# Designing a minibinder for a DUF4325 protein

Our target is a DUF4325 domain-containing protein from Bacillaceae.

Target sequence: MRAPMAQWGTALTERDLGREIRTHFLDSLSLDNTIVVDFANVEMINSSFADELFAKLIAEVGASKVRAKVKLVNTSPVIKIIINEAIFTRSKMPAK

Starting minibinder: SEELEEKFVEAQYEVIREIINNLDESKEKLLKRLEEIAKKKFKDNPKIGEQIIDKFKKIFKTSKTIKEILEKVAEKFIAELEELGFLIIPN

Folding the sequences together gives this model.
């Protein structure tokens, strides 16, 4: 599966959008597909979007599967940091 | 130790957030904010705080804009996360 993120806009900042895309990623991963997440032409994301799409994905399917099956391409260092910060922050939260 | 490594990672994320939230600030004021973060975070390990501050000073000296500073800090931090085993989604 290839996901051109710019199809949803150049600024990806909404929790519901992140949640919606996560359902598509979960469906694809359930079929044992790799996902290429393409950030070409995406100017910004925020922590809320990154948490809903990536941090919660890891919480559901595990870091091992995400590391093996989910590839980020055309990320800026800043986008990459925001994603990894969201993952790190959620990994420190109590399970509830 | 793992606790000190996590503290270092937490400080780096705090630094990134501070830069993002102050993109329109002067370089001098932003550097002072980052120095305060490092000093507070590592008040019990002042040599670590000084090493972090020296790294920021080098990046600030070679950068013209806050955007360039953000990109360089993010690049170095990604490399450090990978080295420490904290990078979850690689390239």
């Amino acid at each position: 599966m290839r996901a051109p993120m710019a199809q949803w806009g150049t600024a990806l900042t909404e929790r519901d959008l992140g949640r919606e895309i996560r359902t598509h990623f979960l469906d694809s991963l359930s079929l044992d597909n790799t996902i290429v997440v393409d950030f070409a032409n995406v100017e910004m994301i925020n922590s809320s979007f990154a948490d809903e799409l990536f941090a919660k994905l890891i919480a559901e399917v595990g870091a091992s599967k995400v590391r093996a099956k989910v590839k980020l391409v055309n990320t800026s260092p800043v986008i990459k940091i925001i994603i990894n910060e969201a993952i790190f922050t959620r990994s420190k939260m109590p399970a509830k | 130790s793992e606790e000190l490594e996590e503290k270092f990672v937490e400080a780096q994320y705090e630094v990134i957030r501070e830069i993002i939230n102050n993109l329109d600030e002067s370089k001098e004021k932003l550097l002072k904010r980052l120095e305060e973060i490092a000093k507070k975070k590592f008040k019990d390990n002042p040599k670590i705080g000084e090493q972090i501050i020296d790294k920021f000073k080098k990046i600030f000296k070679t950068s013209k804009t806050i955007k360039e500073i953000l990109e360089k800090v993010a690049e170095k931090f990604i490399a450090e996360l990978e080295e420490l085993g904290f990078l979850i989604i690689p390239n």

Nothing here is measured in a laboratory: the structures and the binding outcomes are all computed predictions.

## Design 1: Y13A/N91F

We begin with the binder's Y13, in helix 1, which lies against target I81, N84, E85 and F88, and N91, in its tail loop, which hydrogen-bonds to target K80. When Y13A/N91F is introduced, the predicted complex is about as tight as before.

A13 reaches only target E85, while F91 finds target L72. A loss and a gain may be cancelling. The starting design remains the current lead.

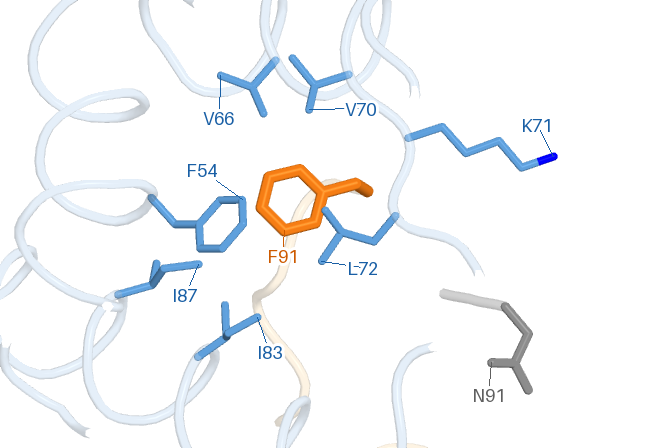
N91F, with the old binder overlaid on the new pose, the old side chain gray, the new one orange, and target residues including F54, V66 and L72 blue. The close-ups each come from a single predicted structure, whose polar contacts are dashed; the text follows the consensus of the predictions, so the two can differ.

## Design 2: I89L

In the tail, I89 nestles among target F54, V66, L72 and I87. The I89L variant, set against the current lead, is predicted to be a stronger binder, so we keep it.

L89 loses target F54 but holds the rest, and backbone hydrogen bonds form from L89 to target N84 and from P90 to target K80. Moving the side chain's branch outward may let the backbone settle closer.

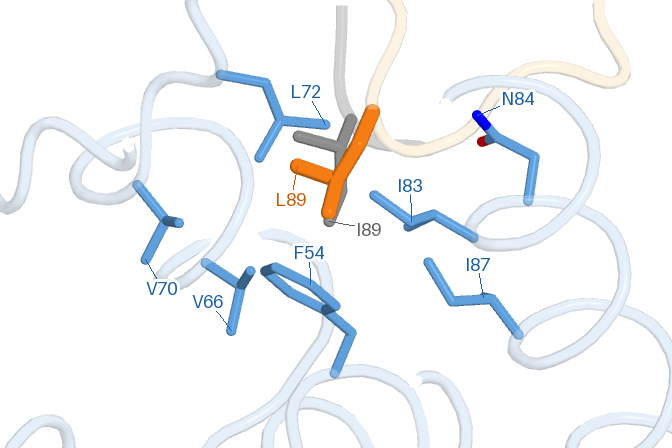
I89L among target F54, V66, L72, N84 and I87.

## Design 3: I78L/L84K

Now to helix 4, where I78 touches target P77, K80 and I81, and L84 has no steady partner. The complex bearing I78L/L84K is predicted to be tighter than with the current lead, and both mutations carry forward.

L78 keeps the same neighbors, and K84 stays off the target. Leucine may fit better, or lysine may suit an exposed site; we cannot separate them.

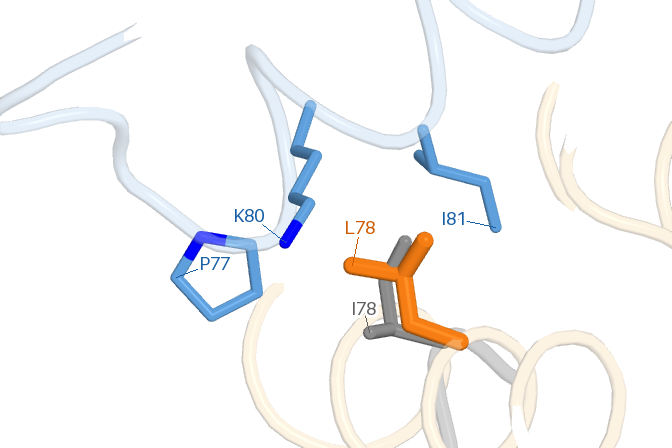
I78L beside target P77, K80 and I81.

## Design 4: E6D/Y13F/Q51V

In helix 1, E6 forms a salt bridge with target K92, and Y13 covers the target patch of I81, N84, E85 and F88. Q51, in helix 3, makes no lasting contact. When these mutations are introduced, the modelled complex is far weaker.

D6 keeps the bridge and F13 the patch. The binder's I88 loses a backbone hydrogen bond to target N84, but we cannot blame any single mutation.

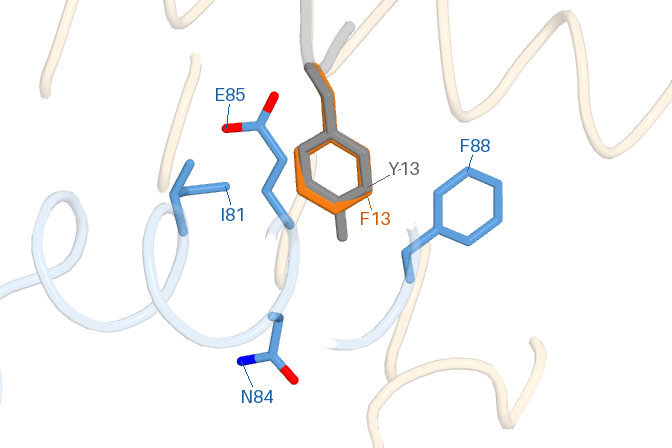
Y13F against target I81, N84, E85 and F88.

## Design 5: L87P

Back in the tail, L87 rests on target N84. The L87P variant is predicted to bind about as well as the current lead, which stays.

P87 touches target I87 instead. The salt bridge to target K92 passes from the binder's E6 to E10, so this looks like an even trade of contacts.

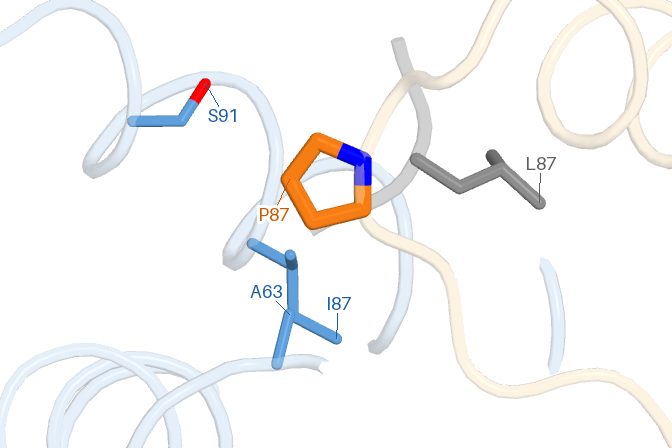
L87P near target A63, I87 and S91, with the old binder overlaid on the new pose.

## Design 6: E6D/Y13F/E71M

Here E6, paired with target K92, and Y13, on the patch, change alongside helix 4's E71, which grazes target P77 and V78. The complex bearing these mutations is predicted to be far looser than with the current lead.

M71 settles against target P77, and the bridge and ring contacts survive. The contacts do not explain the drop.

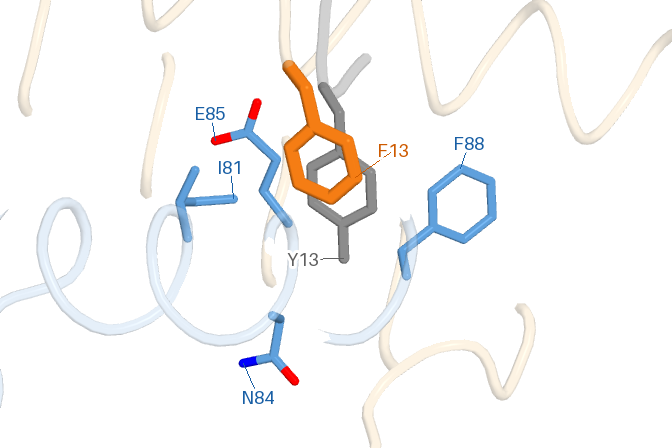
Y13F beside target I81, N84, E85 and F88.

## Design 7: E6D/Y13F/I88K

The same pair now comes with a mutation at the tail's I88, which touches target I87 and makes backbone hydrogen bonds to target R67 and N84. When all three are introduced, the computed complex is weaker.

K88 preserves those interactions, plausibly because backbone bonds need no particular side chain. D6 and F13 keep their partners too, leaving no evident cause.

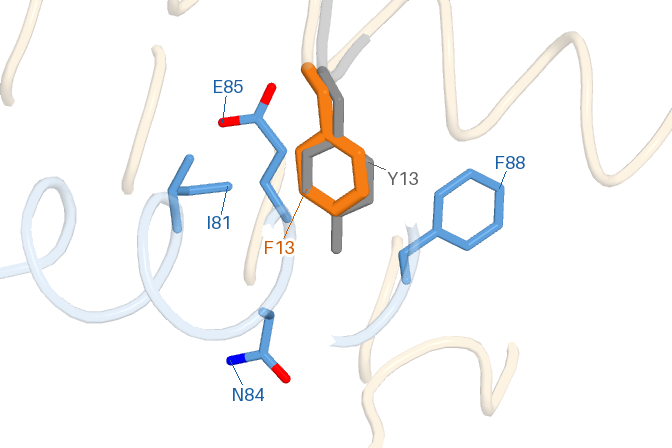
Y13F facing target I81, N84, E85 and F88.

## Design 8: Y13F/F86I

This time Y13, on the patch, changes with the tail's F86, which has no steady target contact. The Y13F/F86I variant, set against the current lead, is predicted to be a far weaker binder.

The contacts are unchanged. Perhaps the tyrosine hydroxyl matters here, or F86 helps shape the tail, but both are guesses.

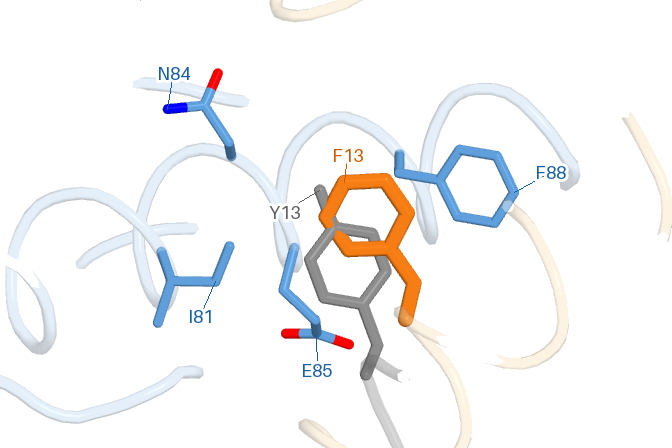
Y13F with target I81, N84, E85 and F88.

## Design 9: E10K/Y13F

E10 sits a helical turn from Y13, and both touch target F88. The complex bearing E10K/Y13F is expected to be about as tight as with the current lead, so neither mutation is kept.

K10 still touches target F88 and F13 covers the patch. Elsewhere, E6 loses its salt bridge while the binder gains contacts at target P77, V78 and I81, which may compensate.

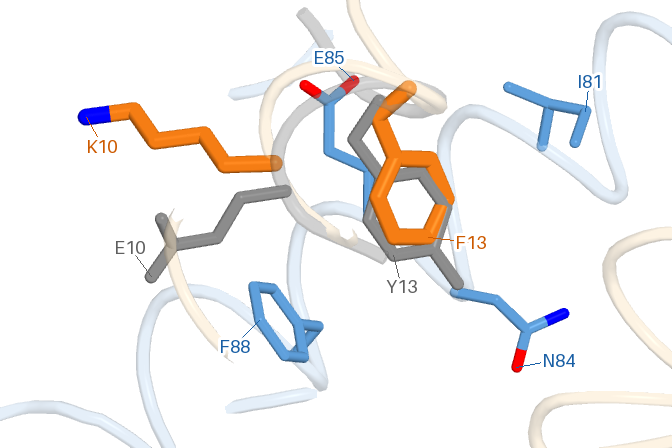
Y13F and E10K near target I81, N84, E85 and F88.

## Design 10: E6D/Y13F

Now we see the pair alone, at the bridge to target K92 and on the patch. When E6D/Y13F is introduced, the predicted complex is far weaker.

D6 retains the salt bridge but no longer lies against target K92, while F13 keeps its neighbors. Aspartate's shorter reach might matter, though design 4 keeps that packing and also fares poorly.

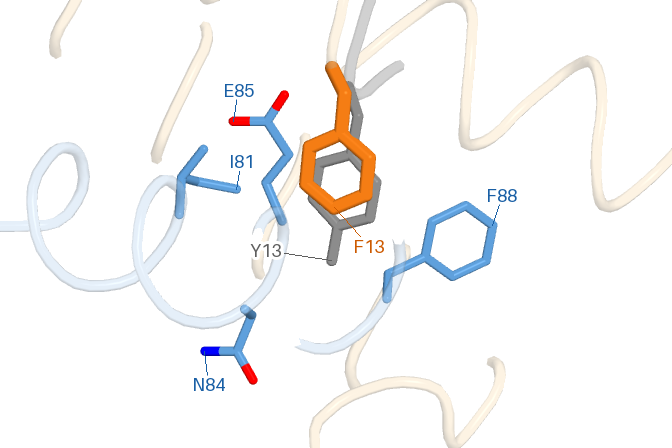
Y13F next to target I81, N84, E85 and F88.

## Design 11: E6D/Y13F/L87P

Next, the mutations at the bridge and the patch join one at L87, the tail residue resting on target N84. This variant, set against the current lead, is predicted to be a stronger binder. All three mutations carry forward.

D6 both touches and bridges target K92, F13 covers the patch, and P87 only skims the surface. The binder's R17 gains a hydrogen bond to target S47. Notice that proline alone is neutral and the pair alone is very costly. Perhaps a stiffer tail shifts the pose to suit the smaller side chains on helix 1.

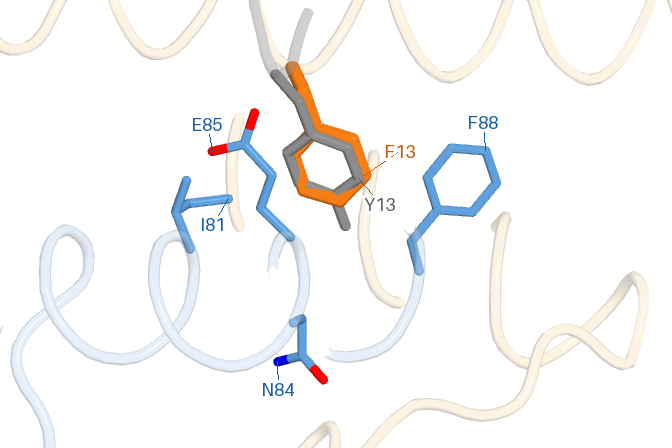
Y13F over target I81, N84, E85 and F88.

## Design 12: I20D/E71M/N91A

I20, in helix 1, contacts target V78; E71 contacts target P77; and N91 brushes target V70, K71, L72 and K80. The complex bearing these mutations is predicted to be far looser than with the current lead.

D20 hardly reaches target V78, while M71 keeps its partner and A91 stays peripheral. A short, charged side chain facing valine is a plausible culprit, though it is not tested alone.

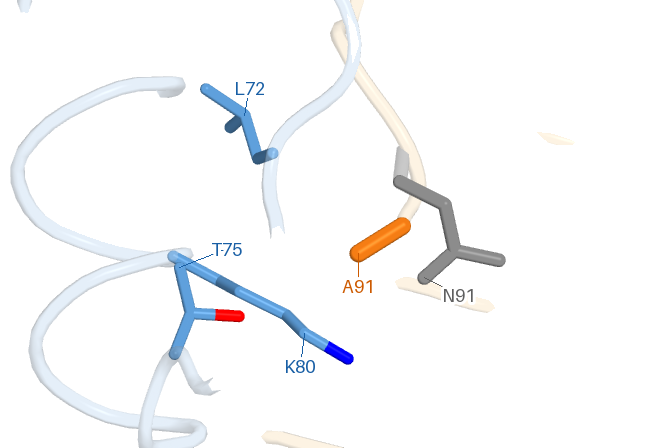
N91A near target L72, T75 and K80.

## Design 13: I20Y/A79K/E82Y

I20, on target V78, now changes with two helix 4 residues: A79, without a steady partner, and E82, just grazing target R67. When I20Y/A79K/E82Y is introduced, the modelled complex is tighter, and this design becomes the current lead.

Y20 holds target V78, Y82 lies against target R67, and K79 stays free. Aromatic rings pair well with arginine and can cover nonpolar surfaces, so either tyrosine may contribute.

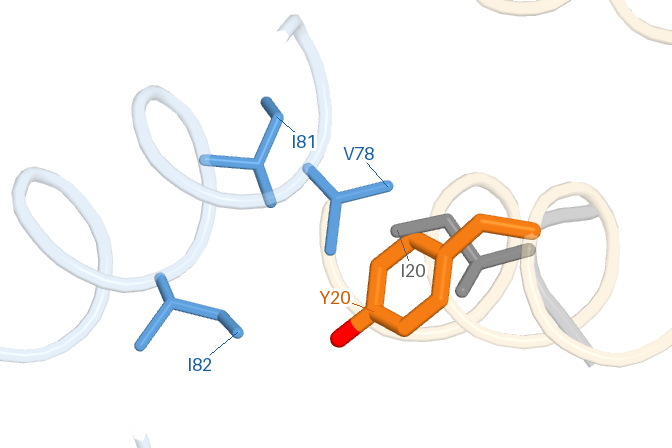
I20Y beside target V78, I81 and I82.

## Design 14: Y20E/L78T/P87L

Y20 sits on target V78, L78 on target K80, I81 and N84, and P87 now on target S91. This variant, set against the current lead, is predicted to be a far weaker binder.

E20 and T78 largely let go, suggesting that smaller polar side chains cannot fill these sites. L87 touches target N84 and makes a backbone hydrogen bond to target R67, but the binder's F86 and I88 lose theirs to that arginine.

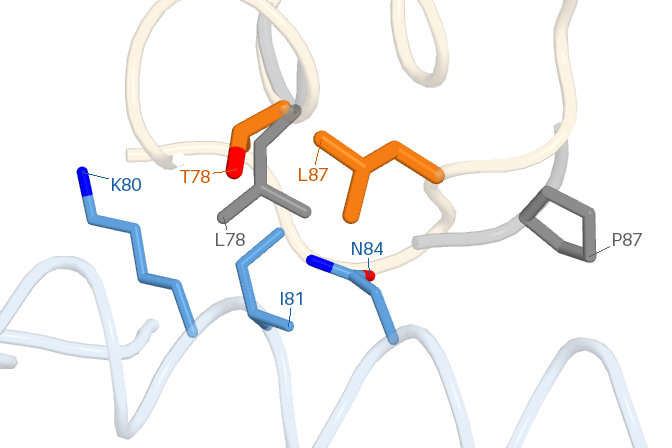
P87L and L78T near target K80, I81 and N84, with the old binder overlaid on the new pose.

## Design 15: F13N

F13 spans target I81, N84, E85 and F88. The complex bearing F13N is predicted to be far looser than with the current lead.

No reliable pose emerges, so we cannot describe new contacts. Presumably a small amide cannot replace the ring's broad nonpolar face.

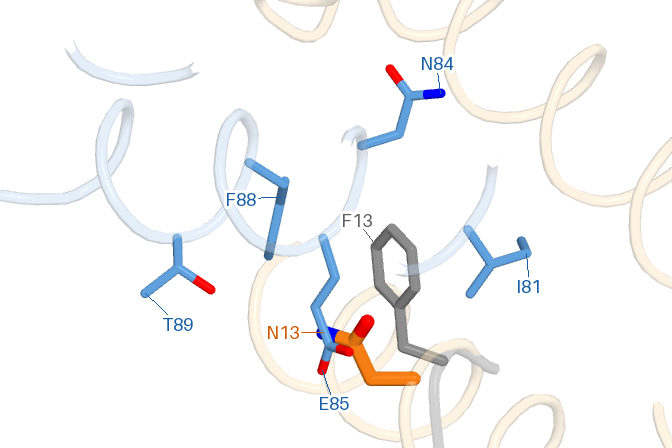
F13N overlaid on the earlier design's pose, near target I81, N84, E85 and F88.

## Design 16: P87S

The tail's P87 leans on target S91. When P87S is introduced, the predicted complex is weaker.

S87 makes a backbone hydrogen bond to target R67, while the binder's F86 and I88 lose theirs, just as in design 14. That suggests proline holds its neighbors in position for bonding.

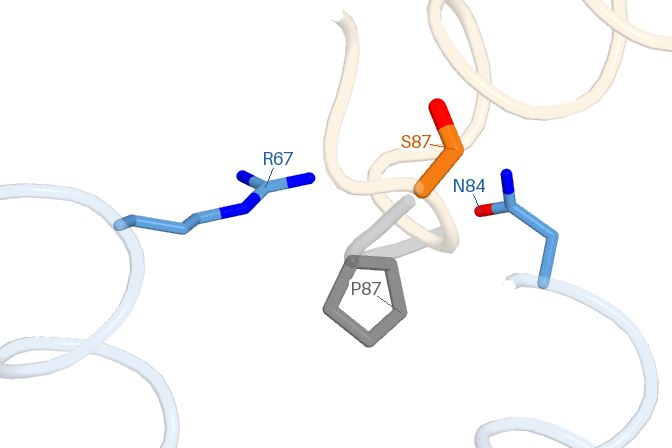
P87S near target R67 and N84, with the old binder overlaid on the new pose.

## Design 17: F13Y/E71M/N91Y

F13 covers the patch, E71 touches target P77, and N91 brushes target K80. This variant, set against the current lead, is predicted to be a far weaker binder.

Y13 adds a hydrogen bond to the backbone of target N84, M71 keeps its partner, and Y91 meets target K80. Yet L70 loses target P77 and P87 loses target S91, so the additions may disturb the wider fit.

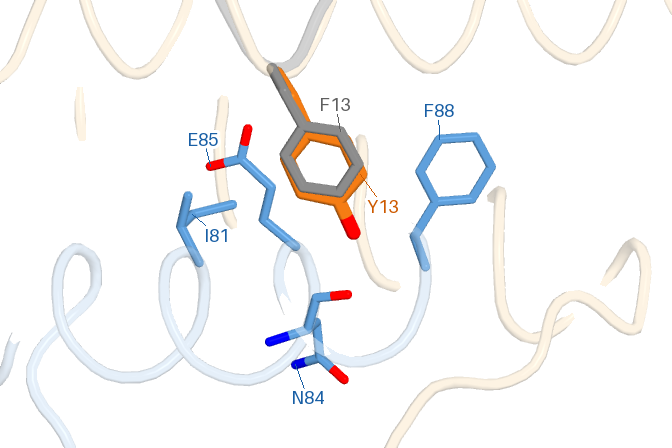
F13Y against target I81, N84, E85 and F88.

## What this target wants

The best overall is design 13, predicted to bind far better than the start. It carries E6D/Y13F/I20Y/I78L/A79K/E82Y/L84K/L87P/I89L.

Final sequence: SEELEDKFVEAQFEVIREIYNNLDESKEKLLKRLEEIAKKKFKDNPKIGEQIIDKFKKIFKTSKTIKEILEKVAEKFLKELYEKGFPILPN

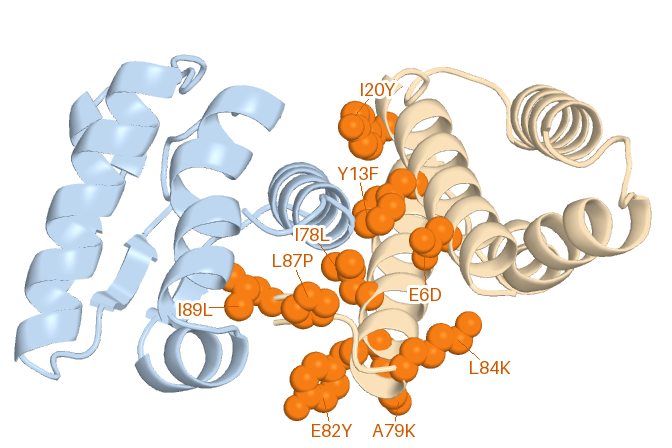
The final complex, with the target pale blue, the binder pale orange, and side chains that differ from the start as orange spheres.

On binder helix 1, the predictions favor an aromatic ring at 13 across target I81, N84, E85 and F88, and a bulky, largely nonpolar residue at 20 for target V78. Salt bridges flank the ring, from an acid at 6 to target K92 and from R17 to target E85. On helix 4, they favor leucine at 78 against target K80 and I81, and possibly tyrosine at 82 against target R67, though neither is tested alone.

In the tail, they favor leucine at 89 for the hydrophobic site around target V66 and I87, and proline at 87, with nearby backbone bonding to target R67 and N84.

They disfavor asparagine at 13, serine at 87 and, on the evidence of combined mutations, acids at 20 and threonine at 78. And context matters: E6D/Y13F improves predicted binding only in the company of L87P.